The target is an ArsR family transcriptional regulator from the FCB group, possibly just one domain of it.

Target sequence: MNNSIIEEYKLHANLMKALSHTTRLFIVNELAITPRCVNDLTKMVDVDISTMSKHLSILKNADIVCGKKQGNKIYYELKMKCVLDFFNCANKIIKTK

Starting minibinder, 84 residues: SSMRRLAKDLAKEISRRLAEAGKSPSVSEEERREIRESLRNLAAAIREIEEKEDEEEEDEEEIYFYFAILFHHFLLLMKVKANQ

Predicted structure:
């Protein structure tokens, strides 16, 4: 059983690595508001579609977001909502300093 | 070093909230044991961070690991509070 906590730490370290990028943090915050397709996100950030698709793939592989086909588009939505609560906790500490 | 200080401060805040949540009469014996173990792991993480505060360079993998520990124990806090 103690070996399972180390494996969970490894999974969470990959999660922290996936969130260690300004564009990916922006994506997470936007998907917290509403699901969005690649084109919507690309219009909000100055990157091309292939770069945005790579960011979304990184987040999807880390289980932070998921894609759902709706019509002829794939809409991404936030799967791991608790990351926002974690960031809110950290923001409170930053503000008190 | 600013990321180490943030991780230490966040670890202390999560520890404070877990200790406070553990005072609730609705906490089961199993939850109490989980909280005690979590507080022990957070204390160990705080000690490790304090031992490295003299180092000028922050290794990215070290920072990811500290925040992974913090996130893991933050999830316990959320689970305990949701049961209340």
């Amino acid at each position: 059983m103690n070996n399972s906590i180390i494996e969970e730490y490894k999974l969470h370290a990959n999660l922290m690595k996936a969130l260690s990028h300004t564009t990916r943090l922006f994506i997470v915050n936007e998907l917290a508001i509403t699901p969005r397709c690649v084109n919507d996100l690309t219009k909000m950030v100055d990157v091309d579609i292939s770069t945005m698709s790579k960011h979304l793939s990184i987040l999807k592989n880390a289980d932070i977001v998921c894609g759902k086909k709706q019509g002829n588009k794939i809409y991404y939505e936030l799967k791991m909502k608790c990351v926002l609560d974690f960031f809110n906790c950290a923001n409170k500490i930053i503000k008190t300093k | 070093s600013s990321m180490r200080r943030l991780a230490k401060d966040l670890a202390k805040e999560i520890s404070r909230r877990l200790a406070e949540a553990g005072k609730s009469p609705s906490v089961s014996e199993e939850e109490r044991r989980e909280i005690r173990e979590s507080l022990r792991n957070l204390a160990a993480a705080i000690r490790e961070i304090e031992e490295k505060e003299d180092e000028e360079e922050e290794d990215e993998e070290e920072i990811y690991f500290y925040f992974a520990i913090l996130f893991h124990h933050f999830l316990l806090l959320m689970k305990v509070k949701a049961n209340q």

Nothing here was measured at the bench: all structures and effects on binding are computed predictions.

## Round 1: D9K and N41I

Introducing D9K and N41I into the starting binder lowers its predicted affinity. D9, on helix 1, forms a salt bridge with the target's K97. A lysine cannot pair with that positive charge and rests against target I93 instead. Binder position 41, on helix 2, only grazes target I5 and Y9 either way. The lost salt bridge is a plausible cause, though the mutations are not tested separately. Neither is kept.

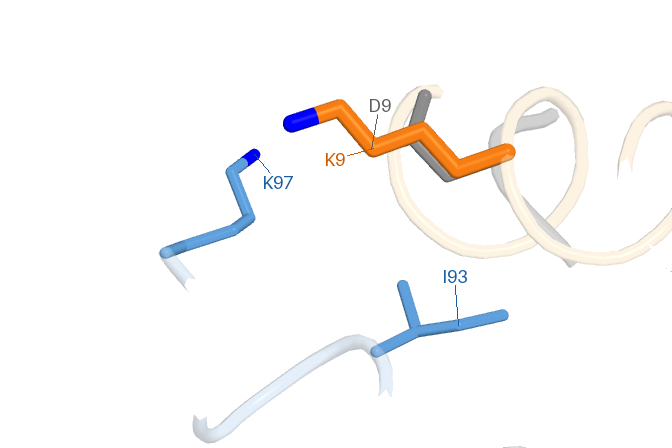
D9K beside target I93 and K97, with the old side chain in gray, the new one in orange and target residues in blue. In every panel, a dashed line is a polar contact in that particular model; only those that persist from model to model count as bonds in the text.

## Round 2: F67Y and F74A

Placed in the starting design, F67Y and F74A appear strongly unfavorable to modelled binding. Both sit on helix 3, where F67 lies against target M16 and F86, and F74 against target D85, F86 and C89. The variant cannot be placed reliably on the target. Adding a hydroxyl to this greasy patch or removing a ring from it could each be costly, and both mutations are dropped.

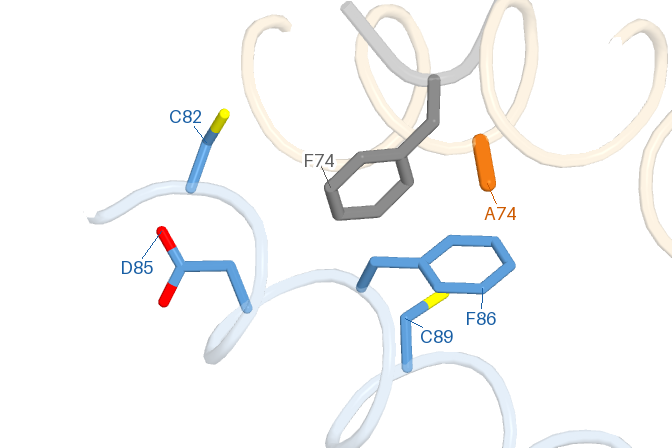
F74A with target C82, D85, F86 and C89.

## Round 3: H72L and F74V

Set against the starting design, the H72L and F74V variant is predicted to bind far more weakly. Binder H72, on helix 3, nestles among target I5, E8, Y9 and H12 and hydrogen bonds to E8. Leucine's side chain cannot make that bond, and valine lacks the reach of F74. With no dependable bound structure, these explanations remain inferences. The starting design stays.

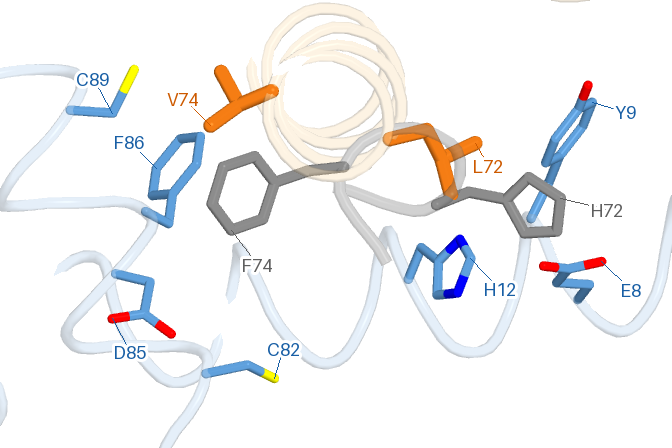
H72L and F74V with target E8, Y9, H12, D85, F86 and C89.

## Round 4: A68G and H73N

Introducing A68G and H73N into helix 3 raises the predicted affinity. Binder A68 presses against target Y9, H12 and A13, which glycine only brushes. N73 gives up the histidine's hydrogen bond to target Y9, but binder N41 now bonds to that tyrosine, and binder H72 gains a bond to target H12.

Glycine usually destabilizes a helix, yet losing a methyl group here may let the surfaces settle together. Neither mutation can take sole credit, and both enter the best design so far.

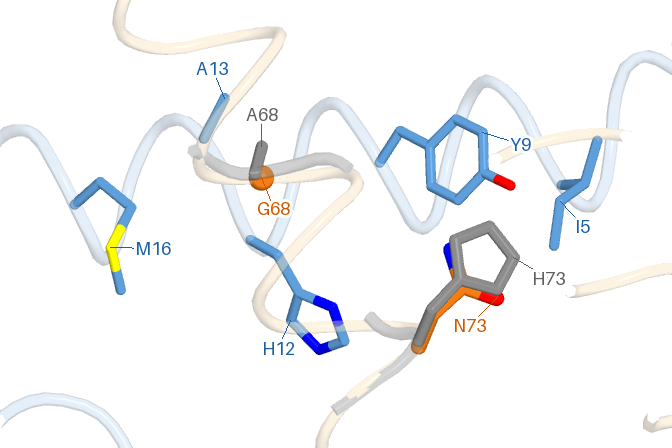
A68G and H73N with target I5, Y9, H12, A13 and M16.

## Round 5: A19S and H72P

In the best design so far, A19S and H72P seem highly unfavorable to computed binding. Position 19, on helix 1, makes no lasting target contact before or after. P72 still touches target Y9 and H12 but loses the histidine's hydrogen bonds, and binder Y64 leaves target M16. Proline also lacks the backbone NH a helix relies on, so it may distort helix 3. The pair is discarded.

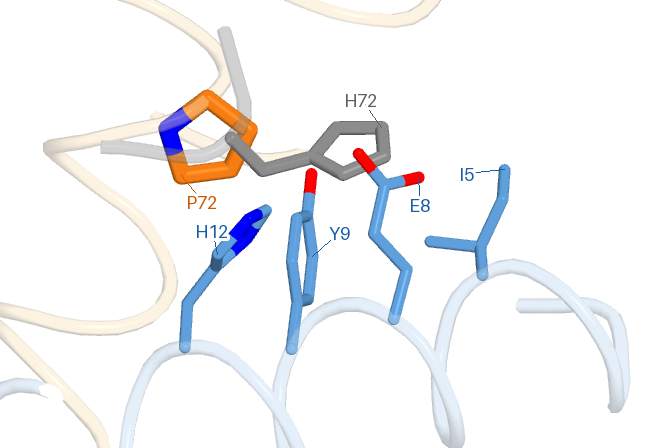
H72P with target I5, E8, Y9 and H12.

## Round 6: R5S and N73H

The R5S and N73H variant is compared with the best design so far, and its predicted binding is superior. The restored H73 leans on target Y9 and hydrogen bonds to it, while binder N41 lets go of Y9 and binder F74 loses target C89. Position 5, on helix 1, has no steady contact in either form. Histidine may simply be a better partner for the tyrosine, although R5S could contribute indirectly. Both are adopted, so the design now differs from the start by R5S and A68G.

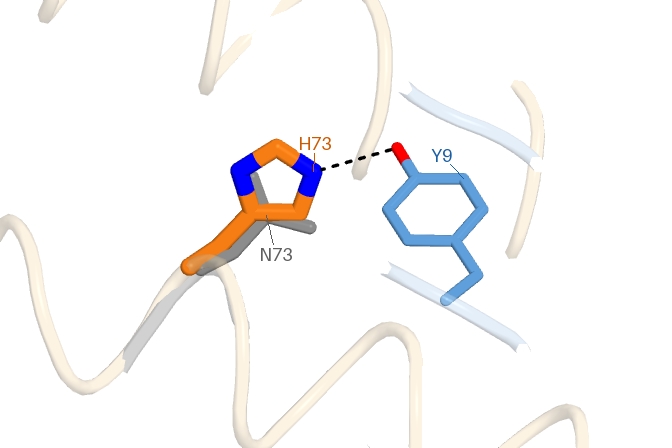
N73H with target Y9.

## Round 7: F65Y and I69A

Introducing F65Y and I69A keeps the expected affinity about the same. Both helix 3 positions stay in contact with target Y9, and the new tyrosine also reaches target K10. This part of the interface seems to tolerate changes in size, but the added contact brings no net gain, and neither mutation is retained.

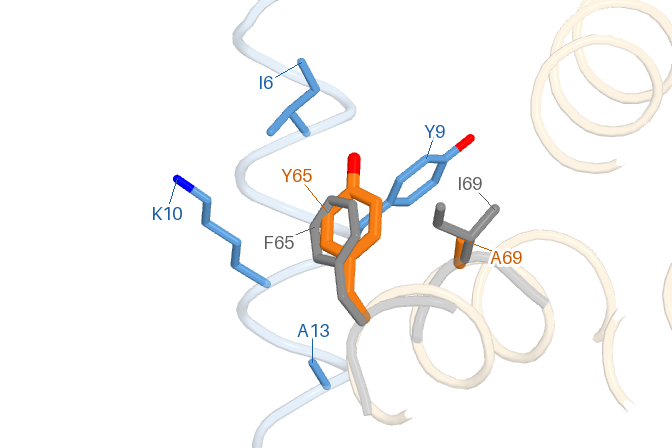
F65Y and I69A with target I6, Y9, K10 and A13.

## Round 8: F71V and F74S

F71V and F74S, placed in the best design so far, look very unfavorable to predicted binding. Binder F71, on helix 3, fills a largely hydrophobic pocket lined by target H12, L15, M16, M80, C82, V83 and F86. Valine would probably underfill it, while serine removes the ring lying on target D85 and F86. No trustworthy complex emerges to confirm this, and the pair is rejected.

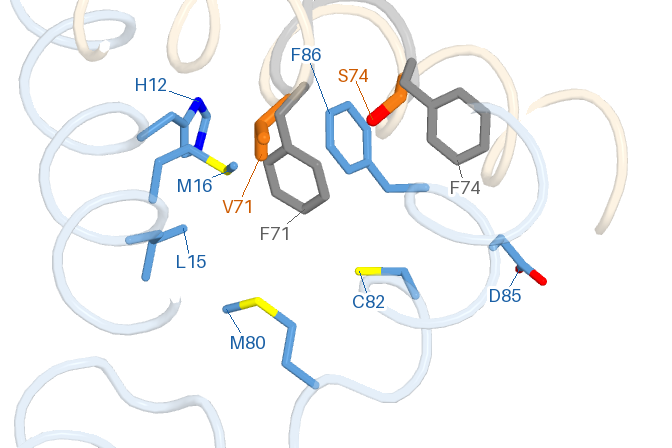
F71V and F74S with target H12, L15, M16, M80, C82, D85 and F86.

## Round 9: L70Y and F74S

Against the best design so far, the L70Y and F74S variant shows far inferior modelled binding. On helix 3, Y70 keeps the leucine's contact with target F86 and adds C89, but S74 holds no steady contact. Binder L10 and F67 also lose target F86, and binder L6 loses target I93. The whole hydrophobic cluster appears to loosen, whether from the bulkier tyrosine, the missing ring or both. Neither is kept.

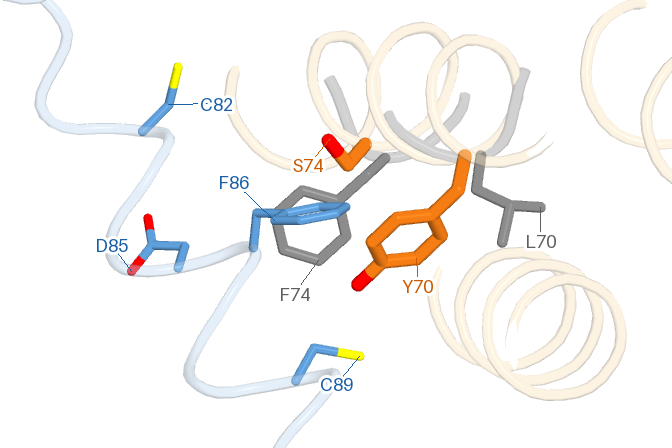
L70Y and F74S with target C82, D85, F86 and C89.

## Round 10: D9G and F71I

Introducing D9G and F71I sharply lowers the predicted affinity. I71 still meets target H12, L15, M16 and F86 but no longer reaches M80, C82 or V83. Binder position 9 just skims target I93 before and after. The pocket seems to need the ring's length as well as its hydrophobicity, though glycine may also weaken helix 1. Both are dropped.

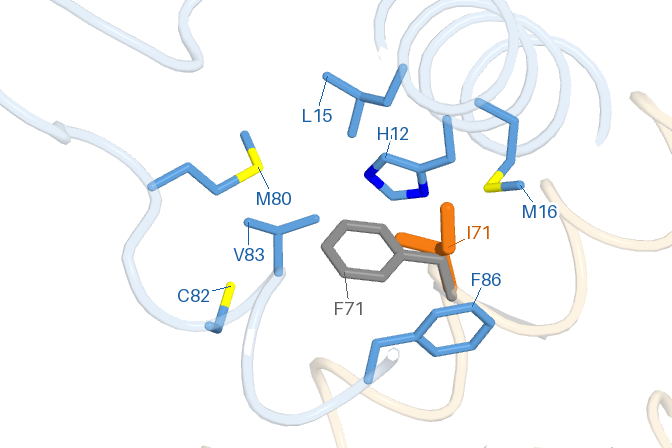
F71I with target H12, L15, M16, M80, C82, V83 and F86.

## Round 11: F65Q and F71S

It seems that F65Q and F71S are strongly unfavorable to computed binding in the best design so far. They replace the binder rings on target Y9 and in the pocket around target M16 and F86 with polar groups. The variant's placement is too uncertain to read contacts from, but a small serine would plausibly leave that pocket mostly empty. The design stays as it is.

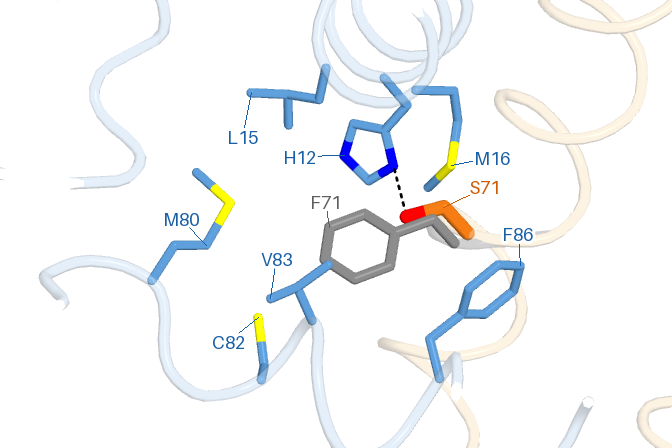
F71S with target H12, L15, M16, M80, C82, V83 and F86.

## Round 12: Y64R and G68T

The Y64R and G68T variant is predicted to bind much less well than the best design so far. Binder Y64, on helix 3, lies against target K17 and hydrogen bonds to target S20. Arginine would put a positive charge near that lysine, and threonine would push a branched side chain toward target Y9, H12 and A13. Repulsion and crowding are only guesses, since no reliable arrangement is found. Neither is carried forward.

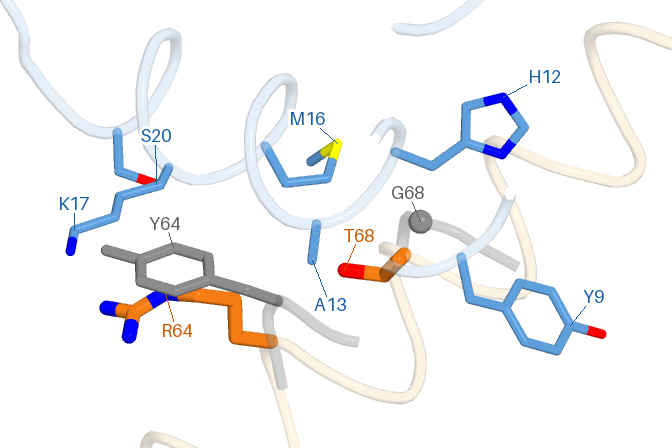
G68T and Y64R with target Y9, H12, A13, M16, K17 and S20.

## Round 13: E34Q and E51A

Introducing E34Q and E51A leaves the modelled affinity essentially unchanged. Both remove a negative charge from helix 2, where neither the old nor the new side chains consistently touch the target. That probably explains the indifference, and the glutamates stay.

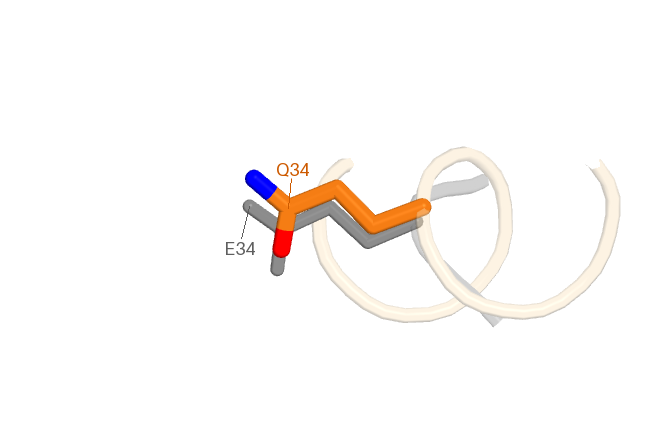
E34Q, with no target residue close enough to draw.

## Round 14: E30K and E34Q

In the best design so far, E30K and E34Q appear inconsequential for predicted binding. These helix 2 positions make no sustained target contact, even with the charge reversed at 30. Binder D9 settles against target I93, to no evident benefit. The mutations are not adopted.

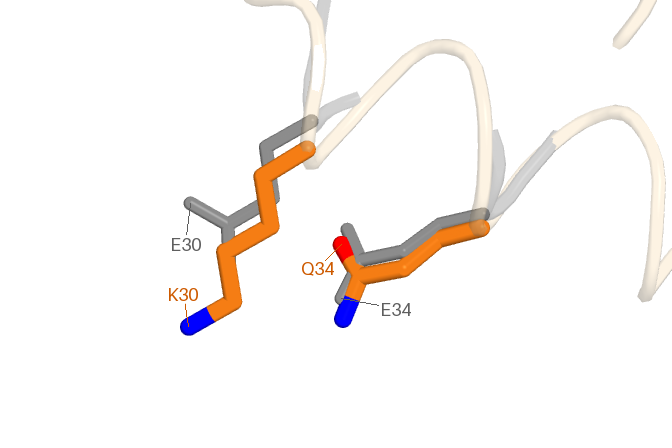
E30K and E34Q, with no target residue near enough to show.

## Round 15: H73D and F74V

Set against the best design so far, the H73D and F74V variant has far inferior computed binding. D73 loses the hydrogen bond to target Y9, and V74 keeps target F86 while trading D85 for C89. Binder L6 loses target I93, and binder L10 loses target F86 and C89. New contacts from binder E37 to target I5 and binder N41 to target Y9 apparently cannot make up for this. Both are discarded.

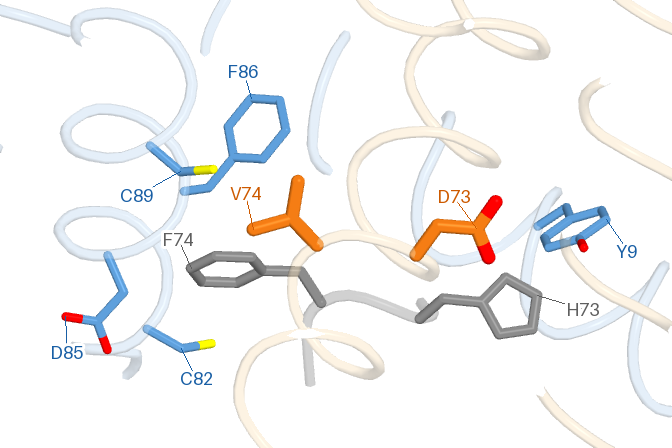
F74V and H73D with target Y9, C82, D85, F86 and C89.

## Round 16: D9E and G68A

Introducing D9E and G68A greatly lowers the expected affinity. E9 keeps its negative charge and only grazes target I93 and K97. A68 again presses on target Y9, H12 and A13, while binder H73 loses its packing against Y9. Together with round 4, this suggests that even a methyl group props the surfaces apart, although D9E cannot be ruled out. Neither is kept.

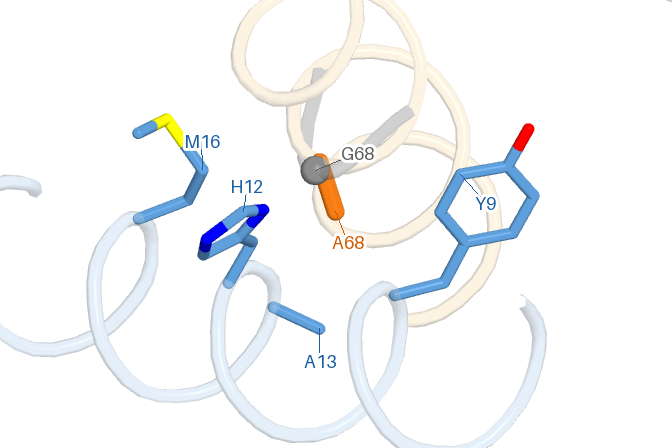
G68A with target Y9, H12, A13 and M16.

## Round 17: E13Y and F65M

E13Y and F65M seem to make little difference to the predicted binding of the best design so far. On helix 1, Y13 keeps target I93 and adds C89, while M65 keeps target Y9 and adds K10. Binder F74 regains target C89, but binder M78 loses target D85. Position 65 apparently can manage without a ring, though the pair is not retained.

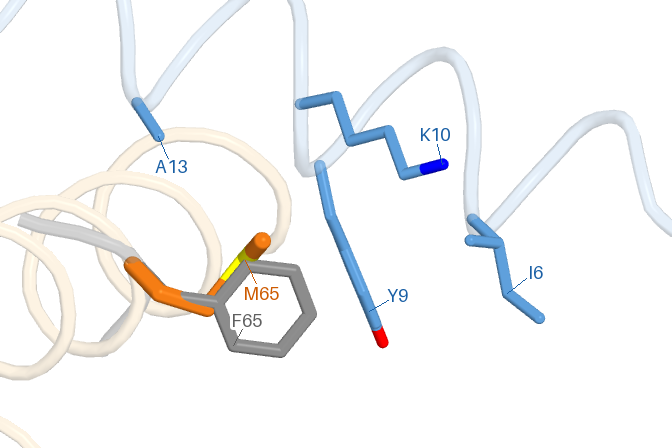
F65M with target I6, Y9, K10 and A13.

## What this target wants

The best design overall comes from round 6. It carries R5S and A68G and is predicted to bind far better than the start, with a confidently modelled interface.

Final sequence: SSMRSLAKDLAKEISRRLAEAGKSPSVSEEERREIRESLRNLAAAIREIEEKEDEEEEDEEEIYFYFGILFHHFLLLMKVKANQ

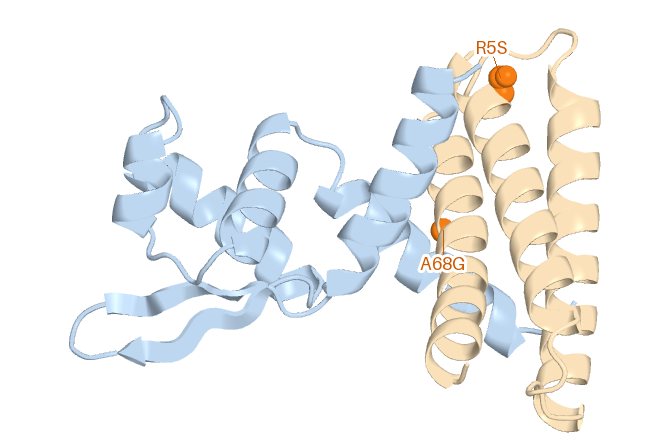
The final complex, with the target in pale blue, the binder in pale orange and side chains that differ from the start as orange spheres.

The predictions favor an interface carried by binder helix 3. Its core is large and hydrophobic: F71 fills the pocket between target M16 and F86, while F67, L70 and F74 gather around target F86. On helix 1, L6 and L10 extend this surface toward target I93.

Beside that core, the predictions favor glycine at 68 and rings that can hydrogen bond: Y64 to target S20, H72 to target E8 and H12, and H73 to target Y9. Binder E61 pairs with target K17, though its importance is untested. Positions 65 and 69 allow some variation, as do 30, 34 and 51 away from the interface.

The changes to avoid are smaller side chains at 71 or 74, added bulk at 68, and leucine or proline at 72. Because every round pairs two mutations, these preferences are inferences, strongest where they recur.